The binder is a nanobody, and its target is a DUF1330 domain-containing protein from Bacteroidota. The binder covers a surface made of helices and the strands beside them. The helices supply a nonpolar strip (L69, A70, M73, A74) flanked by acids E66 and E79, with bases R78 and K85 nearby. The strands add I4, M93, T94 and R96. The site is therefore oily in its middle and charged around it.

Target sequence: MVTITQFVYVKPGKEEIFQQFESLVLPLIPQYNGKLLLRLRTGPEQLIEGDLEAPYEVHLVSFESEADLAAYMADQTREQNLYLKEESILKVMTVRQP

Starting binder sequence: QVQLVESGGGLVQAGGSLRLSCAASGSFGSILAMGWYRQAPGKQREVVATSYKNGGTNYADSVKGRFTISRDNDKNTVDLQMNNLKPEDTADYYCRAYLWNRYGILEEYWGQGTQVTVSS

Co-folded model of the target and the binder:
């Protein structure tokens, strides 16, 4: 089992495009033996301390294996819609739990 | 830092073969996946083939049976053998790698691309 936390940073004014991308790709997760365990919206008001900017969303996701995670990331439907990600997302920091 | 360098592209007649190679250099930890993507003029980029950490592979339907992905862990390369090439395979081909760094953070790298042109 692999569990990841994703810190998602969205370009100002592109939140609707980001949500469009998420609506297409998050439903794919179960097809690859994954589970979206938590999806949180955050913002600058939720940042109490630290050197990183507050992300726009935080996702906690699990997959049964790293191969499942890799297959999700290479999914053809997801790849066909990467232009939405590129237009809306500044960066995603993906951290694997030990 | 990791760099991906592609080679093996060129001009080939329909029905011919080409072998693309992608070499990874630099300091890297565990590789999650390496693969090949392509983009034809005026079309969206698409995944062609992926090689996973556990030895598994996946192919786009349009290339199944014609293309074979293989990895050489000693040379840190991933190759794409392309047989029975068709004009619709004409595209820029890109190597992509996902890897975990020493802090458990996912990193993504792209190569510069190599052009494949298939003439009739």

Residues are numbered sequentially along each chain, so binder numbers do not follow an antibody scheme. Both the structures and the changes in binding described here are computed; nothing was measured. The starting nanobody is the first parent sequence, and a design replaces it as parent only when its predicted binding is better.

In the starting model, binder L32 in CDR1 sits against target E66, L69 and A70. In CDR2, T50 touches A74, Y52 lies on A70 and A71, and K53 pairs with E66. CDR3 does much of the rest: binder R96 forms a salt bridge with target E79, Y98 covers M73, W100 reaches E66, L69, T94 and target R96, and G104, I105 and L106 run along the strand from M93 to R96.

## Design 1: R96Y and W100D

This design combines the CDR3 mutations R96Y and W100D, and it is strongly disfavored by the calculation. In the parent sequence, binder R96 forms a salt bridge with target E79, while W100 hydrogen-bonds to E66 and packs on L69, T94 and target R96. The model does not place the variant reliably, so no new contacts can be read. A likely reason is that both the charge facing E79 and the large aromatic ring are gone. The starting sequence remains the parent.

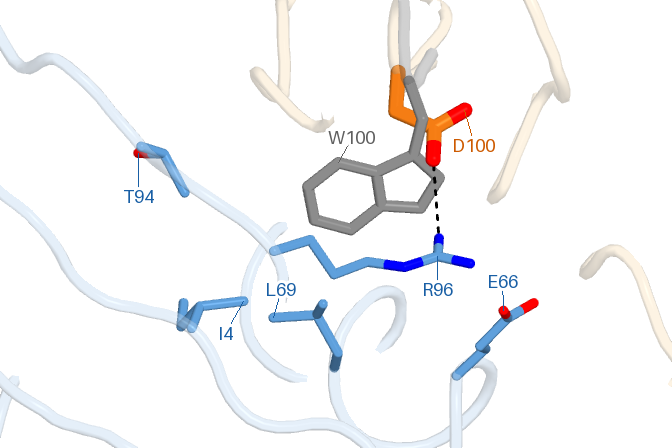
Close-up of W100D, with the old side chain in gray, the new one in orange and target residues I4, E66, L69, T94 and R96 in blue. Only one of the repeated predictions is pictured each time, with dashes for its possible hydrogen bonds; only those that persist from model to model count as bonds in the text.

## Design 2: Y52Q and W100R

Here Y52Q in CDR2 is paired with W100R in CDR3, and the design is far inferior by the score. Y52 packs on target A70 and A71 in the parent sequence, and W100 holds its place between E66, L69, T94 and target R96. The modelled complex is again too uncertain to show what Q52 or R100 would touch. Both mutations replace an aromatic side chain with a polar one, which probably suits this partly oily surface less well. The parent is unchanged.

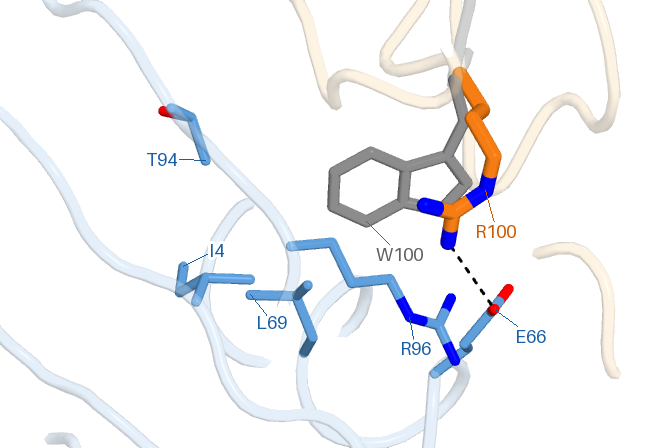
Close-up of W100R, with target residues I4, E66, L69, T94 and R96.

## Design 3: T50V and W100D

The mutations are T50V in CDR2 and W100D in CDR3; together they underperform the parent sequence in silico by a wide margin. T50 packs on target A74, and valine is similar in size but less polar. W100D again removes the ring that covers L69 and places an acid where the parent side chain meets E66. The model gives no dependable position for either new residue. Loss of the aromatic ring is a plausible cause, but T50V is not tested separately. The starting sequence is kept.

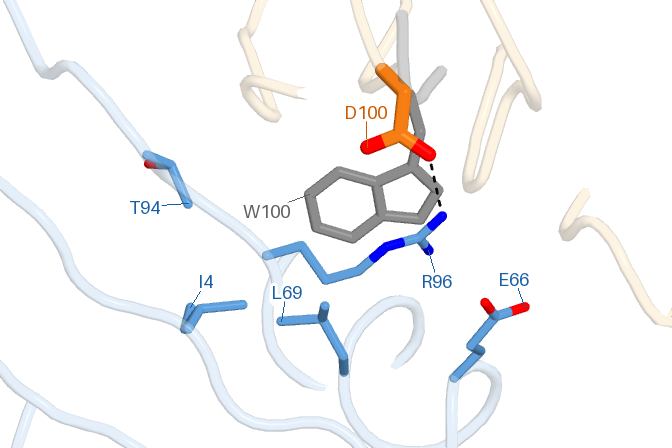
Close-up of W100D, with target residues I4, E66, L69, T94 and R96.

## Design 4: L32H and R96H

Histidine is introduced twice, as L32H in CDR1 and R96H in CDR3, and predicted binding is greatly reduced. L32 packs on target E66, L69 and A70, and binder R96 pairs with E79. No trustworthy placement of either histidine emerges. Histidine is more polar than leucine and usually carries less positive charge than arginine, so it may serve both places poorly. The design cannot separate the two effects, and it is not carried forward.

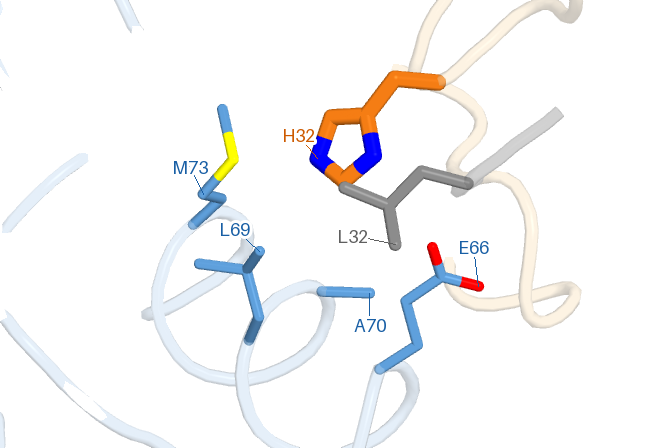
Close-up of L32H, with target residues E66, L69, A70 and M73.

## Design 5: L32K and G104H

With L32K in CDR1 and G104H in CDR3, the design falls far below the parent sequence by the score. Lysine brings a positive charge to a position beside target E66, but it gives up the oily side chain that rests on L69 and A70. G104 bonds backbone to backbone with target R96, and histidine adds a side chain there. The variant's contacts cannot be modelled with confidence. The loss of leucine's nonpolar surface is one probable contributor. The parent stays the same.

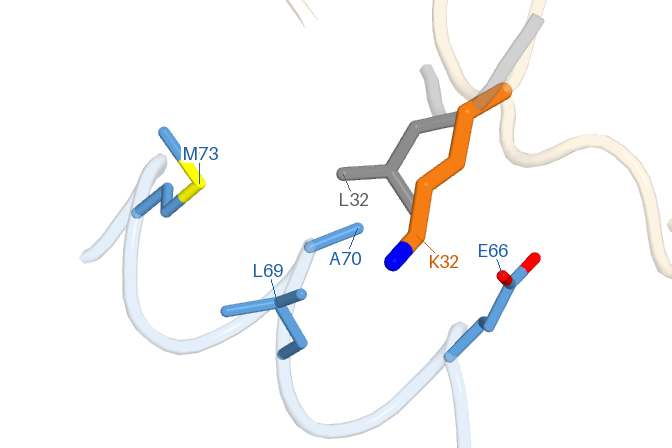
Close-up of L32K, laid onto the parent design's pose, with target residues E66, L69, A70 and M73.

## Design 6: N58T and Y98F

The design carries N58T in CDR2 and Y98F in CDR3, and it is favored by the calculation. Residue 58 has no steady target contact before or after the mutation. At position 98, the phenylalanine packs on target M73 just as the tyrosine did, while L106 gives up its own contact with M73. Phenylalanine is the less polar of the two rings, which may suit a methionine, but the contacts do not show which mutation brings the gain. Both mutations enter the new parent sequence.

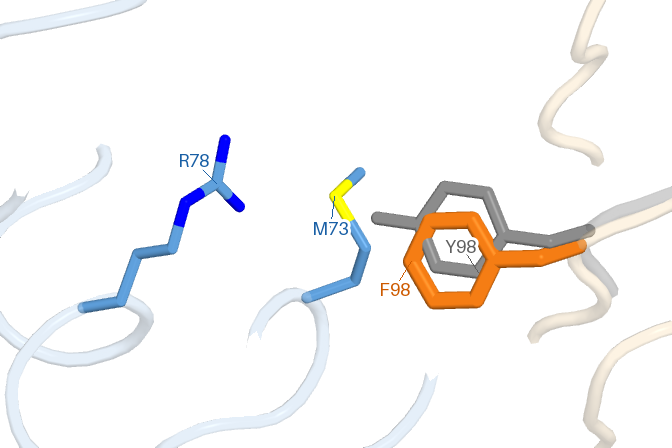
Close-up of Y98F, with target residues M73 and R78.

## Design 7: K53D and N54D

Two neighboring CDR2 residues become acids, K53D and N54D, and the design outperforms its parent in silico. The direct contacts would not suggest this. K53 has a salt bridge with target E66, whereas D53 places a like charge close to it; N54 packs on A67, whereas D54 only grazes it. Elsewhere, Q44 now packs on Q80, Y52 on A67 and W100 on E66. These added contacts may compensate, though the model does not establish that. Both aspartates are carried forward.

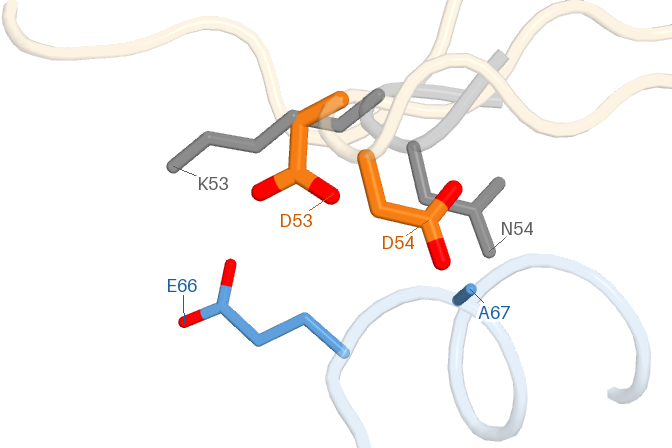
Close-up of K53D and N54D, with target residues E66 and A67.

## Design 8: F98Y and G104N

F98Y restores the original tyrosine in CDR3, and G104N adds a side chain nearby; predicted binding is essentially unchanged. Y98 packs on target M73 as F98 does. N104 keeps the backbone pairing with target R96 and adds both a hydrogen bond and packing on that same residue. The extra contacts bring no visible gain, and the contacts do not say why. Either aromatic ring appears workable at position 98. The parent sequence, with F98 and G104, is retained.

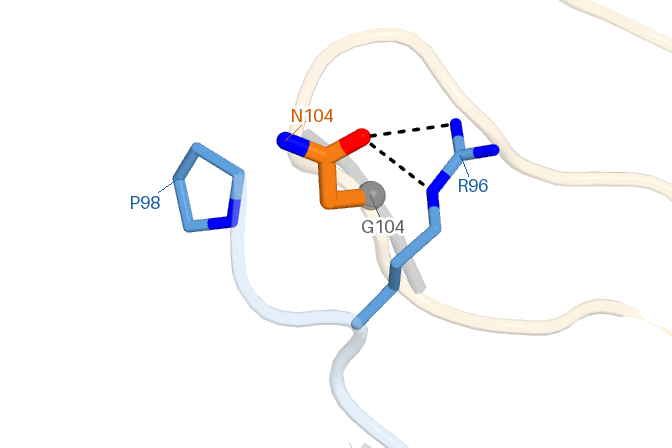
Close-up of G104N, with target residues R96 and P98.

## Design 9: W100P and G104F

W100P and G104F both alter CDR3, and the result is far inferior by the score. In the current parent, W100 hydrogen-bonds to target E66 and packs on E66, L69 and target R96. Proline is much smaller and not aromatic, while phenylalanine at 104 adds bulk where glycine pairs with the target strand. The variant has no well-determined interface to compare. Loss of the tryptophan ring may explain much of the drop, but the part played by G104F is unknown. The parent remains in place.

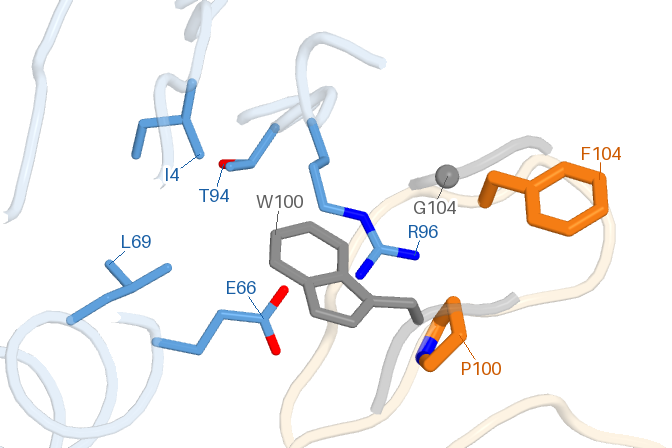
Close-up of W100P and G104F, laid onto the parent design's pose, with target residues I4, E66, L69, T94 and R96.

## Design 10: D53S and W100M

D53S removes an acid from CDR2 while W100M changes CDR3, and the calculation strongly disfavors the pair. D53 sits near target E66 with the same charge, so serine would relieve that repulsion. Methionine is nonpolar and fairly large, but it lacks the aromatic ring and polar group with which tryptophan meets E66, L69 and target R96. The modelled pose is too unsure to assign new contacts. The tryptophan's ring is probably hard to replace even with another oily side chain. The mutations are dropped.

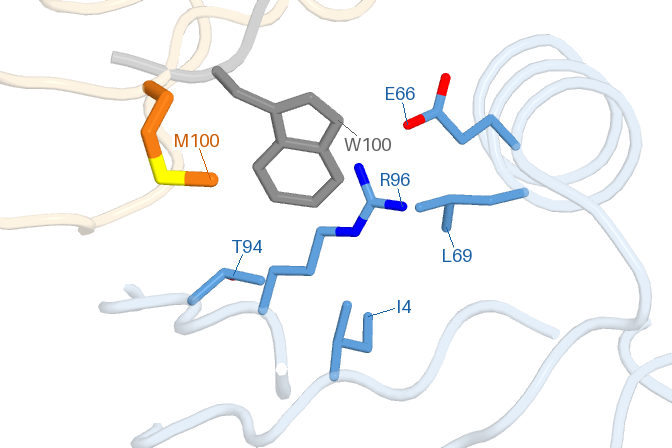
Close-up of W100M, with target residues I4, E66, L69, T94 and R96.

## Design 11: L32R and T50D

This design joins L32R in CDR1 to T50D in CDR2, and predicted binding is sharply reduced. L32 rests on target E66, L69 and A70, while T50 now makes only marginal contact with A74. Arginine could in principle answer the charge of E66, yet it replaces nonpolar surface next to L69 and A70; aspartate adds charge near an alanine. Neither residue is placed reliably. The loss of an oily side chain at 32 is a reasonable explanation, though not an isolated one. The parent sequence stands.

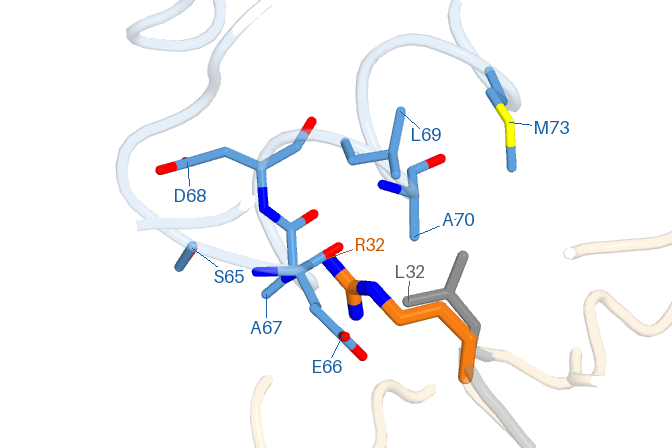
Close-up of L32R, laid onto the parent design's pose, with target residues S65, E66, A67, D68, L69, A70 and M73.

## Design 12: S30R and Y103R

Two arginines are added, S30R in CDR1 and Y103R in CDR3, and the design is superior to its parent by the score. S30 has only slight contact with target R96. R30 instead forms a salt bridge with target E66, although it also lies close to the like charge of target R96. Residue 103 has no steady target contact in either form. The new salt bridge is a natural candidate for the gain, but Y103R cannot be excluded. Both arginines join the parent sequence.

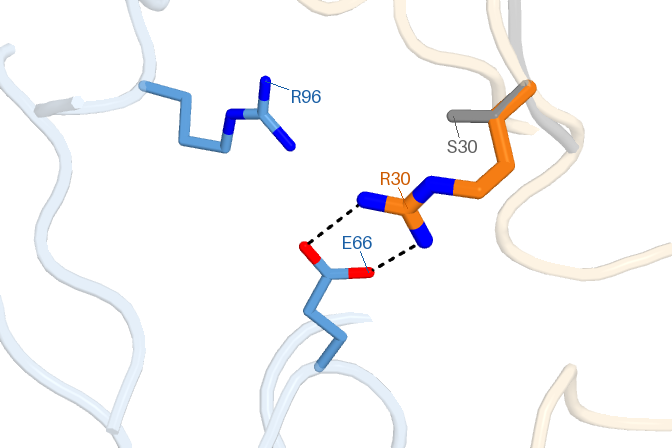
Close-up of S30R, with target residues E66 and R96.

## Design 13: A33G and E108D

A33G trims CDR1 and E108D shortens an acid in CDR3; the score hardly distinguishes this design from its parent. A33 has a faint contact with target A70, and E108 one with K85; both disappear. Binder R96 also shifts, exchanging its salt bridge with E79 for a hydrogen bond to the backbone of M73. The contacts lost at 33 and 108 were weak, which fits the small effect. With no predicted advantage, neither mutation is kept.

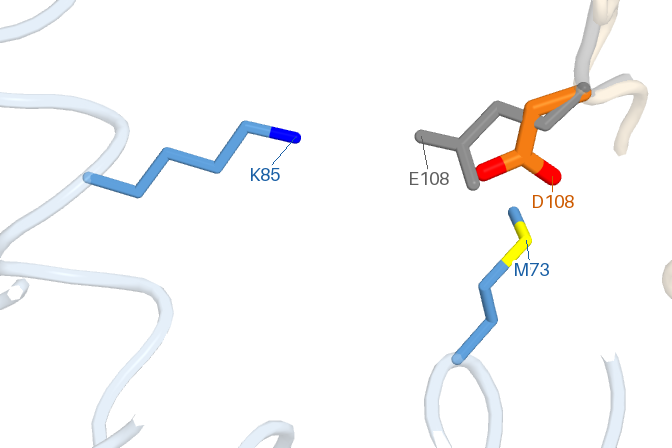
Close-up of E108D, with target residues M73 and K85.

## Design 14: E107L and E108D

In CDR3, E107L replaces an acid with an oily residue and E108D shortens its neighbor, leaving predicted binding about level with the parent sequence. Residue 107 has no steady target contact in either form. E108 loses its slight contact with target K85, and F98 gains packing on A74. Little of the main interface is disturbed, which probably accounts for the flat result. The parent goes forward without these mutations.

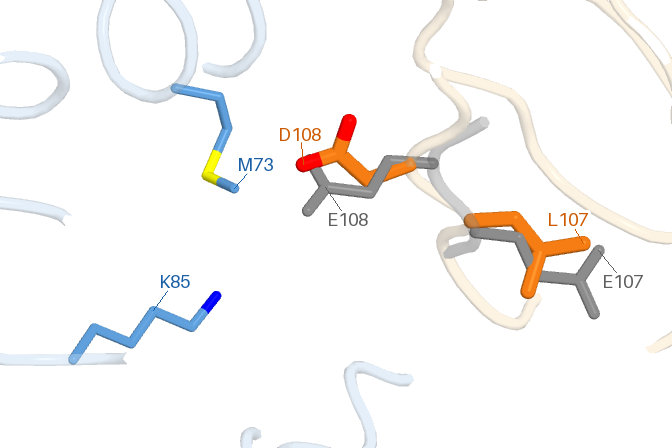
Close-up of E107L and E108D, with target residues M73 and K85.

## Design 15: Y52R and R96H

Y52R in CDR2 is combined with R96H in CDR3, and the design underperforms in silico. R52 still packs on target A67, A70 and A71, as Y52 does. H96, by contrast, has no steady contact, so the salt bridge between binder R96 and target E79 is lost, along with a nearby like charge from R78. Q44 and V47 also lose hydrogen bonds to Q80 and Q76. The missing charge pair may contribute to the decline, but Y52R is not cleared. The parent is unaltered.

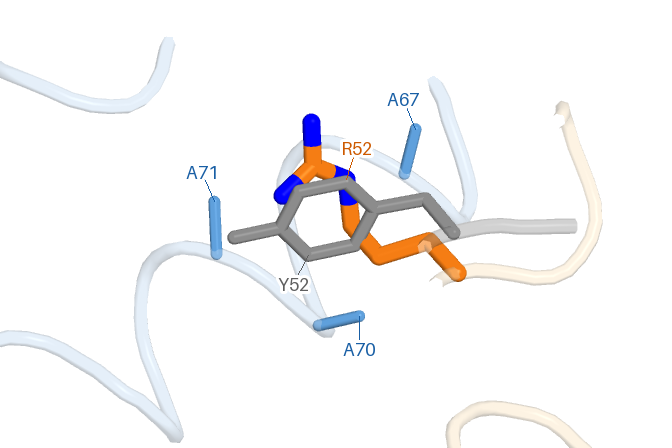
Close-up of Y52R, with target residues A67, A70 and A71.

## Design 16: L32V and G104V

Valine replaces two residues, L32V in CDR1 and G104V in CDR3, and the design is strongly disfavored by the calculation. V32 keeps its contact with target E66 but no longer reaches L69 or A70, as might be expected from a shorter side chain. V104 retains the backbone pairing with target R96. Elsewhere, I105 leaves M93 and V47 loses its backbone hydrogen bond to Q76, while R45 gains a salt bridge with E86. The separate costs of the two valines remain unknown, and neither is adopted.

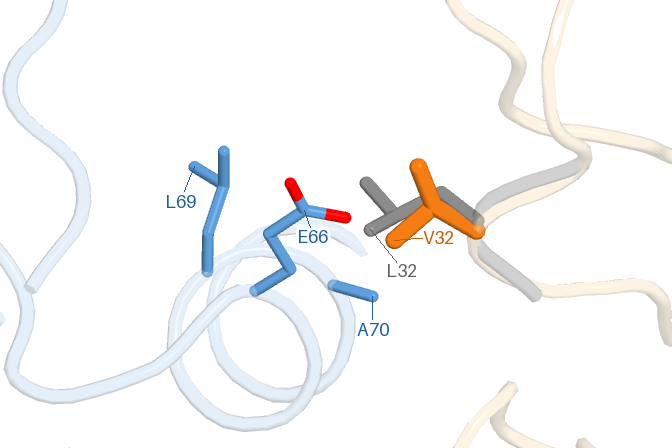
Close-up of L32V, with target residues E66, L69 and A70.

## Design 17: Y52L and R96P

With Y52L in CDR2 and R96P in CDR3, the design is inferior to the parent sequence by the score. L52 still packs on target A67 and A70 but loses A71. P96 has no steady contact, so the salt bridge with E79 disappears. Q44 gains packing on Y83 and W100 on T94, but these additions do not restore the prediction. Proline's lack of charge offers a simple partial explanation. The parent sequence is retained.

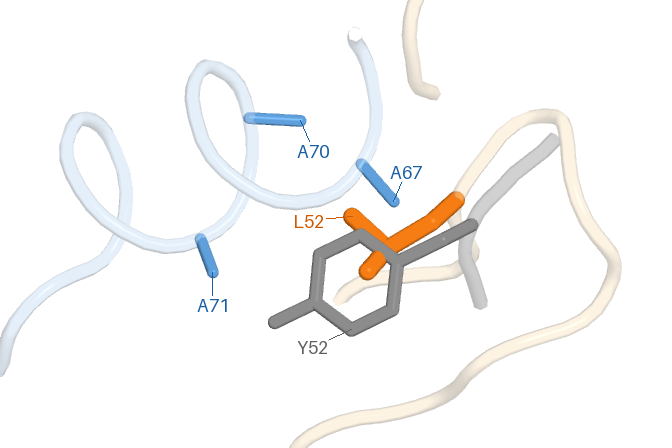
Close-up of Y52L, with target residues A67, A70 and A71.

## Design 18: Y52I and L106R

Y52I in CDR2 and L106R in CDR3 together leave predicted binding greatly reduced. I52 packs on the same three alanines as Y52. R106 keeps the packing on target M73 and T94 and the backbone pairing with T94, and even adds a hydrogen bond to T94. Losses appear elsewhere: L32 no longer packs on L69, and Q44 and V47 lose their hydrogen bonds. A charged side chain may be unwelcome beside M73, but the direct contacts alone do not explain so large a drop. These mutations are not carried forward.

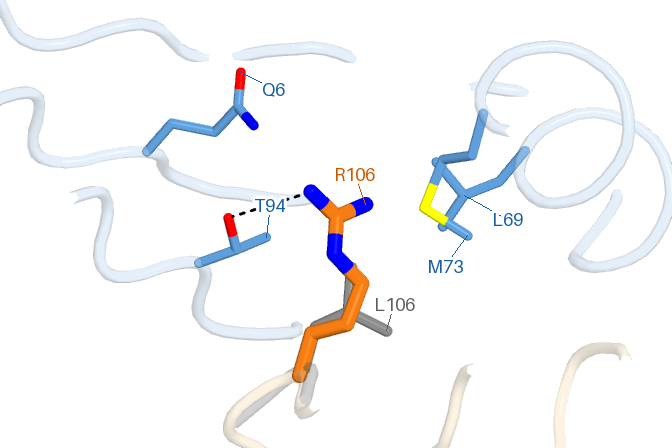
Close-up of L106R, with target residues Q6, L69, M73 and T94.

## The best design overall

The best design is the parent sequence established by S30R and Y103R. It also carries N58T, Y98F, K53D and N54D, and its predicted binding is far better than that of the starting nanobody. The modelled interface is confident.

Best binder sequence: QVQLVESGGGLVQAGGSLRLSCAASGSFGRILAMGWYRQAPGKQREVVATSYDDGGTTYADSVKGRFTISRDNDKNTVDLQMNNLKPEDTADYYCRAFLWNRRGILEEYWGQGTQVTVSS

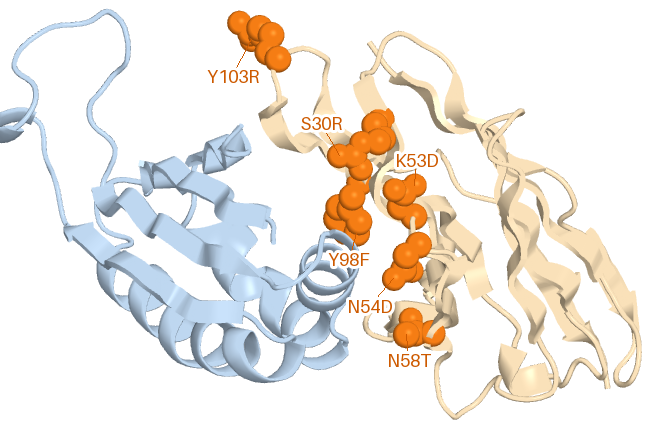
The whole complex of the best design, with the target in pale blue, the binder in pale orange and the side chains that differ from the start as orange spheres.

## What this surface wants from a binder

The predictions favor a binder that keeps nonpolar and aromatic side chains over the helices and places charge selectively at the edges. Position 100 gives the most consistent signal: aspartate, arginine, proline and methionine all accompany large losses, so tryptophan is best kept against E66, L69 and target R96. Position 32 favors leucine. Histidine, lysine, arginine and the shorter valine all fare much worse, even though two of them could offer charge to E66. Every one of these designs carries a second mutation, so the pattern is persuasive rather than proven.

At position 98, an aromatic ring over M73 is favored, and tyrosine and phenylalanine both appear acceptable. Tyrosine is the safer choice at 52, since glutamine, arginine, leucine and isoleucine all appear in weaker designs, though always beside another suspect mutation. Leucine at 106 is also worth keeping, on the evidence of one paired test.

For charge, arginine at 96 is favored opposite E79, as tyrosine, histidine and proline all accompany losses. That salt bridge may not be essential, because one design loses it with little predicted change. Arginine at 30 is a promising partner for E66, while the aspartates at 53 and 54 are favored as a pair for reasons the contacts leave open. Glycine at 104 is a sound default: asparagine is tolerated, but histidine, phenylalanine and valine occur only in much poorer designs. Positions 33, 107 and 108 seem more forgiving of the changes tried. Above all, the predictions advise against giving up the tryptophan at 100 or the leucine at 32 in exchange for charge or a smaller side chain.